The target is a protein containing a radical SAM core domain, a fold whose members typically use an iron-sulfur cluster and S-adenosylmethionine to start radical reactions.

Target sequence, possibly one domain of the protein: MNFAGYEPVDLINGEGVRCSLWVSGCSHGCRGCFNQKAWSYSYGKPFTHENVEQVLKDLSRPFVKGLTILGGEPLDPQNIDNVQNLIEKVRDVYGSSKDIMVYTGYTFEEVPLYIKNLVDIIVDGKYEINNPTTKPFRGSDNQRLWTKTASGWQSD

Starting 65-residue minibinder: NNPNLSEEEKEEIRREAKELMDAYARAMRIKILREELGYPIEHPVLSDRQMEQIAELIIRILKQL

The site consisted mostly of target loops: a largely hydrophobic stretch from V9 to V17, the nearby R61 and F63, and a segment from T133 to R138. The binder met it with two helices and their connecting loop. All structures and outcomes here were predicted by computer, and no binding was measured. Each design was compared with the template, the best design up to that point.

## Design 1: L20V+L46R+Q53P

In the starting binder, L20 on helix 1 lay against target V17 and F63, loop residue L46 met target I12, and Q53 on helix 2 grazed target E15. With all three replaced, the modelled interface deteriorated sharply, leaving no reliable placement for the binder. Proline may have disrupted the helix, though a smaller side chain at 20 or a charge at 46 could also be responsible.

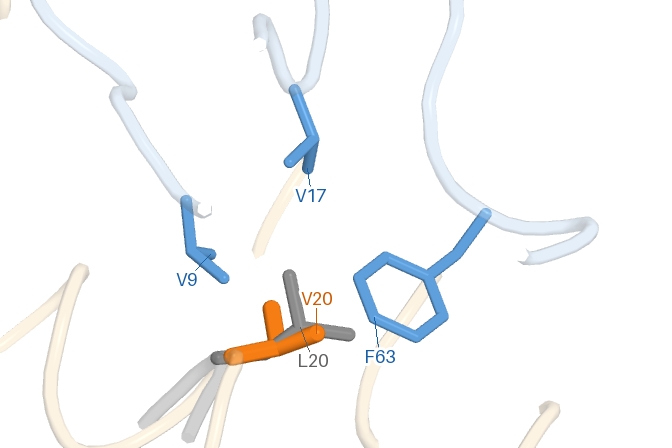
L20V near target V9, V17 and F63, with the old side chain gray, the new one orange and target residues blue. In every panel, a dashed line is a polar contact in that particular model; only those that persist from model to model count as bonds in the text.

## Design 2: E42G+I54T

Binder loop residue E42 touched target F34 and hydrogen-bonded to its backbone, while I54 on helix 2 contacted target L11 and G16. The modelled interface improved, and this design became the template. G42 only skimmed F34 and T54 kept L11, while binder R26 gained a hydrogen bond to the backbone of target V9. Smaller side chains may have let the binder settle differently, but neither mutation was tried alone.

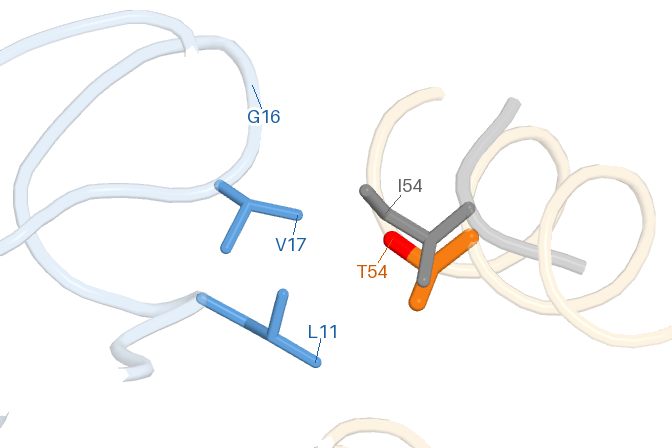
I54T beside target L11, G16 and V17.

## Design 3: I30V+V45A

I30 on helix 1 rested on target I12, and V45 in the binder's loop spanned target T133 to P136. Shortening both made the modelled interface deteriorate. V30 hardly reached I12. A45 preserved the backbone hydrogen bonds to target F137 and R138 but, of the spanned residues, retained only T134. Lost hydrophobic coverage is a likely cause.

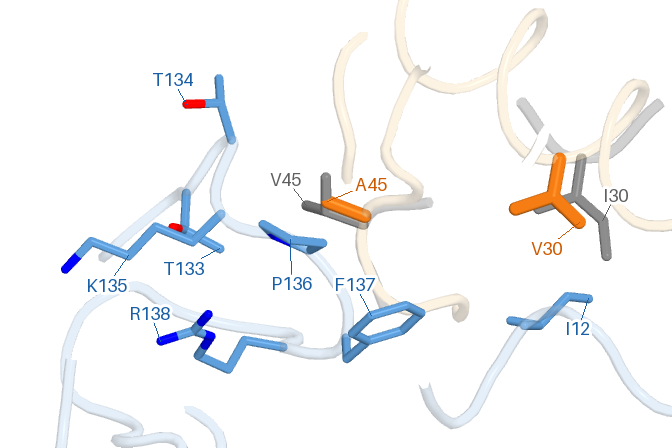
V45A and I30V with target I12 and T133 to R138.

## Design 4: E16Q+L20I+L46N

Binder E16 and L20 both touched target F63, L20 also reached V17, and L46 lightly brushed target I12 and P136. A large deterioration of the modelled interface followed. Q16 held F63, I20 lost V17, and N46 hydrogen-bonded to the backbone of target L11. Binder V45 also lost T133 to K135, so the new polar bond may have come at the cost of the loop's fit.

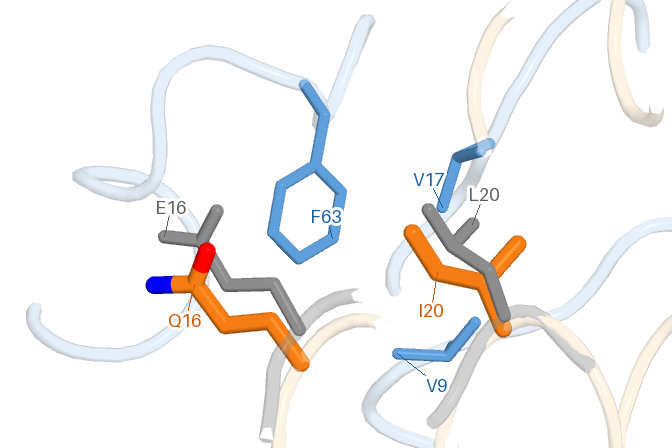
L20I and E16Q near target V9, V17 and F63.

## Design 5: E16S+A27V+L46Y

Besides E16 at target F63 and L46 near target I12 and P136, this design changed A27 on helix 1, which just reached target L11 and I12. The modelled interface deteriorated. S16 kept F63 and V27 met L11 and I12 more fully, but Y46 only grazed P136. The tyrosine may have been too bulky, although its effect was not isolated.

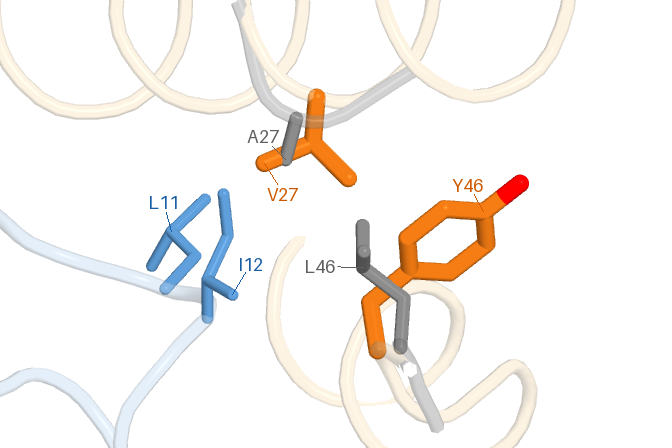
A27V and L46Y beside target L11 and I12.

## Design 6: Y24K+L57K

Y24 on helix 1 sat at the edge of target L11, and L57 on helix 2 skirted target V17 and F63. With lysines at both, the modelled interface deteriorated severely, and no dependable complex emerged. Charges beside this hydrophobic patch were probably costly, and may also have disturbed the packing between the binder's helices.

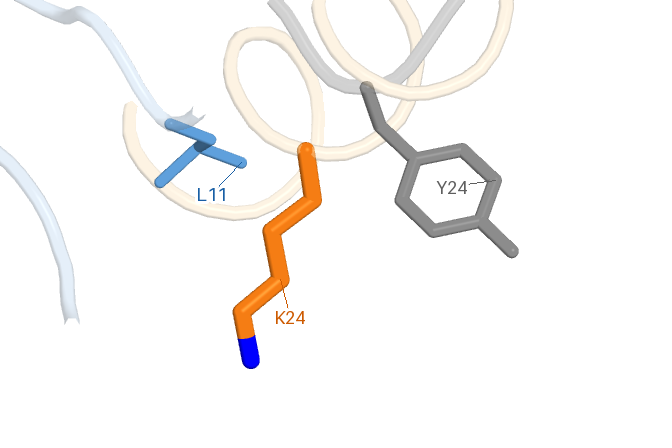
Y24K next to target L11.

## Design 7: L20I

Here binder L20, in contact with target V17 and F63, was changed alone. The result was a deterioration of the modelled interface. I20 retained F63 but lost V17. The two side chains are the same size, so shape probably mattered: isoleucine branches closer to the backbone and is less comfortable in a helix.

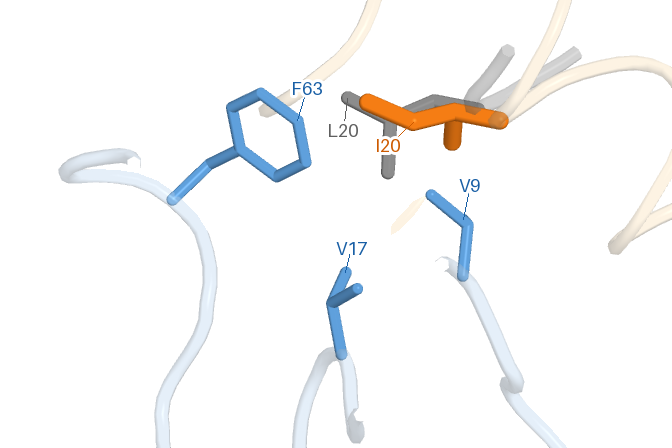
L20I with target V9, V17 and F63.

## Design 8: Q50N

Q50 on helix 2 hydrogen-bonded to the backbone of target L11, G14 and G16 and lay against E15 and G16. Shortening it improved the modelled interface, and N50 joined the template. Asparagine kept those hydrogen bonds and touched target F137. Binder Y24 and L57 firmed up against target L11 and F63, respectively, and binder R49 formed a salt bridge with target E15. The shorter amide may have drawn the helices closer.

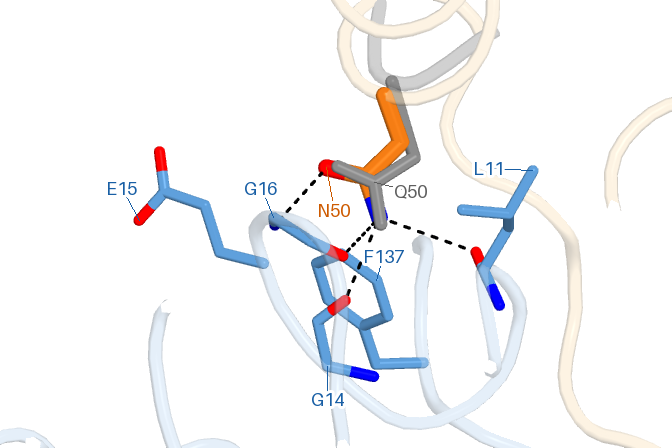
Q50N among target L11, G14, E15, G16 and F137.

## Design 9: I30T

Binder I30, resting on target I12, became threonine. The modelled interface was essentially unchanged. T30 still met I12, suggesting that a smaller branched side chain sufficed, even with a hydroxyl. The template kept isoleucine.

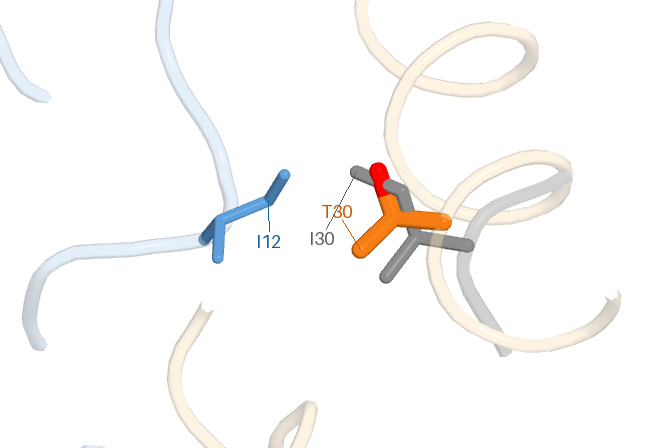
I30T beside target I12.

## Design 10: R26K

R26 on helix 1 formed a salt bridge with target E7 and a hydrogen bond to the backbone of target V9. Lysine left the modelled interface about level and was not adopted. The salt bridge survived while the hydrogen bond disappeared, so charge was perhaps the more useful feature.

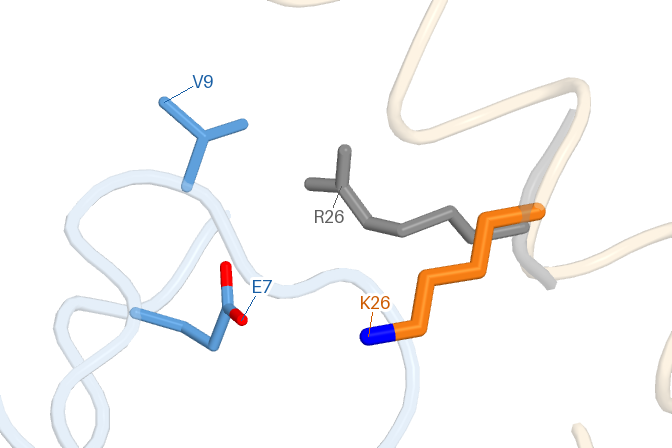
R26K with target E7 and V9.

## Design 11: P40N

P40 in the binder's loop made only glancing contact with target F34. Asparagine made little difference to the modelled interface, and proline stayed. N40 did lie against F34 and hydrogen-bond to target Y127, but the contacts do not explain why this brought no gain.

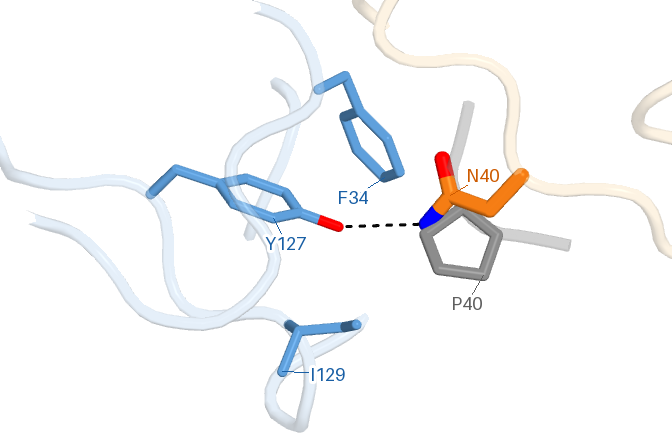
P40N near target F34, Y127 and I129.

## Design 12: A23L

A23 on helix 1 nestled against target V9 and L11. On enlarging it, the modelled interface deteriorated greatly. L23 additionally reached target D10, but binder R26 lost its bonds to E7 and V9, and binder Y24 lost its firm contact with L11. Leucine probably wedged the helix away from a surface that alanine fitted closely.

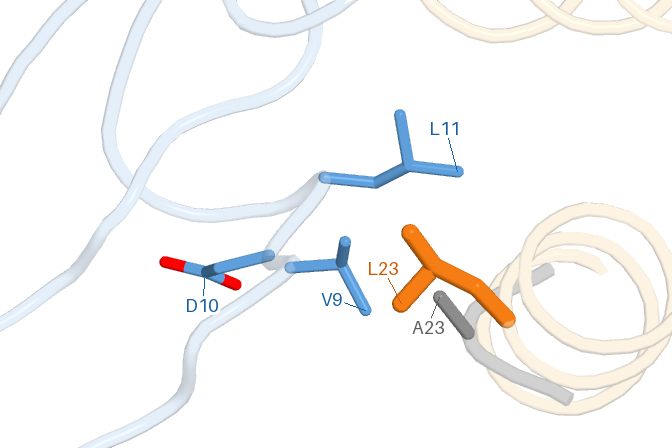
L23 of the A23L design against target V9, D10 and L11.

## Design 13: L20I+R34K+V45A

Binder L20 contacted target V17 and F63, V45 covered target T133 to P136, and R34 on helix 1 had no consistent partner. Together, the mutations caused the modelled interface to deteriorate. K34 found no steady partner either, I20 again lost V17, and A45 kept its backbone bonds but covered only T134. L20I had been harmful alone, so the share due to V45A is uncertain.

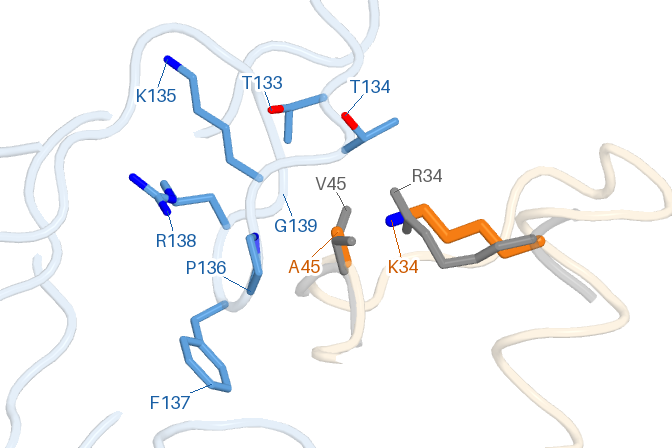
V45A and R34K with target T133 to G139.

## Design 14: E16D+L20R+Y24E

Along helix 1, E16 touched target F63, L20 met V17 and F63, and Y24 leaned on L11. The modelled interface deteriorated drastically, to the point that the binder could not be placed with confidence. E16D conserved its charge, so the likelier cause was the new charges at 20 and 24, facing hydrophobic target residues.

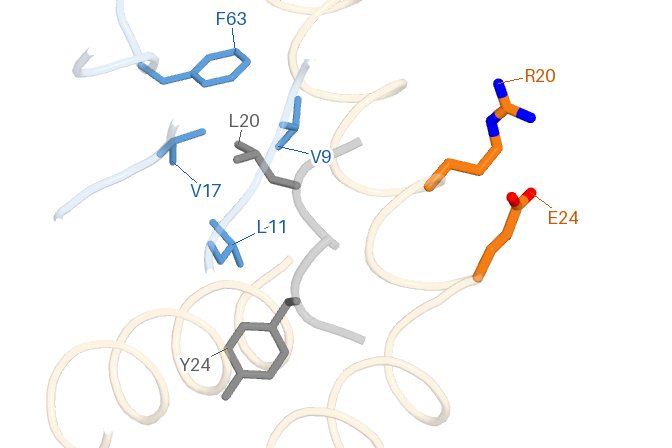
L20R and Y24E, laid onto the earlier design's pose, near target V9, L11, V17 and F63.

## Design 15: I41M

I41 in the binder's loop only skimmed target F34. With methionine, the modelled interface held steady, as did the template. M41 grazed F34 and target Y127, probably too lightly to matter.

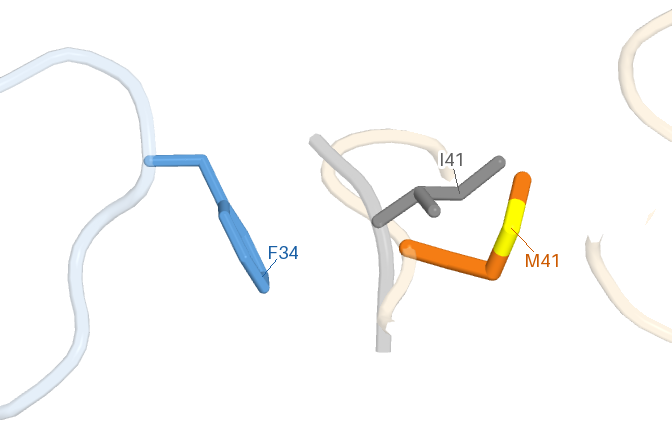
I41M near target F34.

## Design 16: E16D+I30V+L46V

Binder E16 lay against target F63, I30 sat on I12, and L46 brushed I12 and P136. Shortening all three improved the modelled interface, giving a new template. D16 kept F63 and added a salt bridge with target R61, while V30, V46 and the unchanged A27 all contacted I12. The salt bridge and a snugger fit around I12 are both plausible causes, and they cannot be separated.

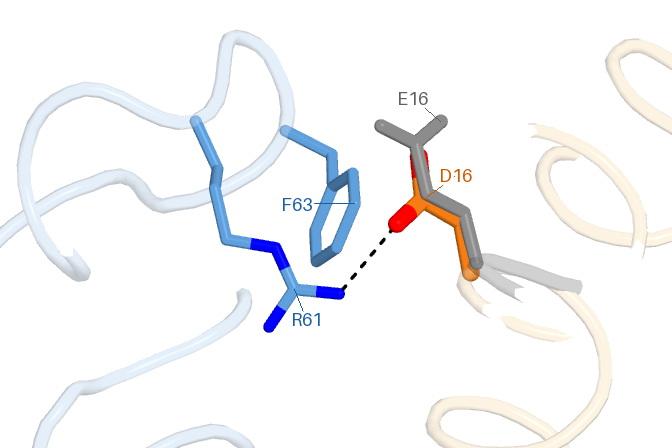
E16D with target R61 and F63.

## What the target wants

The best design overall carried E16D+I30V+E42G+L46V+Q50N+I54T. Its modelled interface was confidently predicted and greatly improved over the start.

Final sequence: NNPNLSEEEKEEIRRDAKELMDAYARAMRVKILREELGYPIGHPVVSDRNMEQTAELIIRILKQL

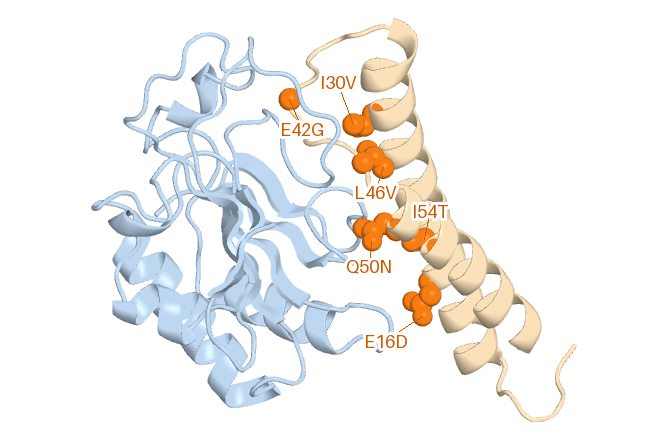
The final complex, with the target pale blue, the binder pale orange and side chains that differ from the start as orange spheres.

The predictions favor a closely fitted hydrophobic face over target V9, L11, I12, V17 and F63. On the binder, that means leucine at 20, a small residue at 23 and probably uncharged side chains at 24 and 57. Position 30 tolerates compact branched residues, and valine at 46 looks preferable to large or polar ones. In the loop, V45 covers target T133 to P136 and pairs with the backbone of F137 and R138, and it seems best kept.

Among polar contacts, the predictions favor asparagine at binder position 50, bonded to the backbone of target L11, G14 and G16. Complementary charges line the rim: binder D16 and E19 with target R61, a positive residue at 26 with target E7, and R49 with target E15.

The changes to avoid appear to be bulk at binder position 23, isoleucine at 20, charges on the hydrophobic face and possibly proline within helix 2. Extra contacts from binder positions 40 and 41 brought no predicted benefit.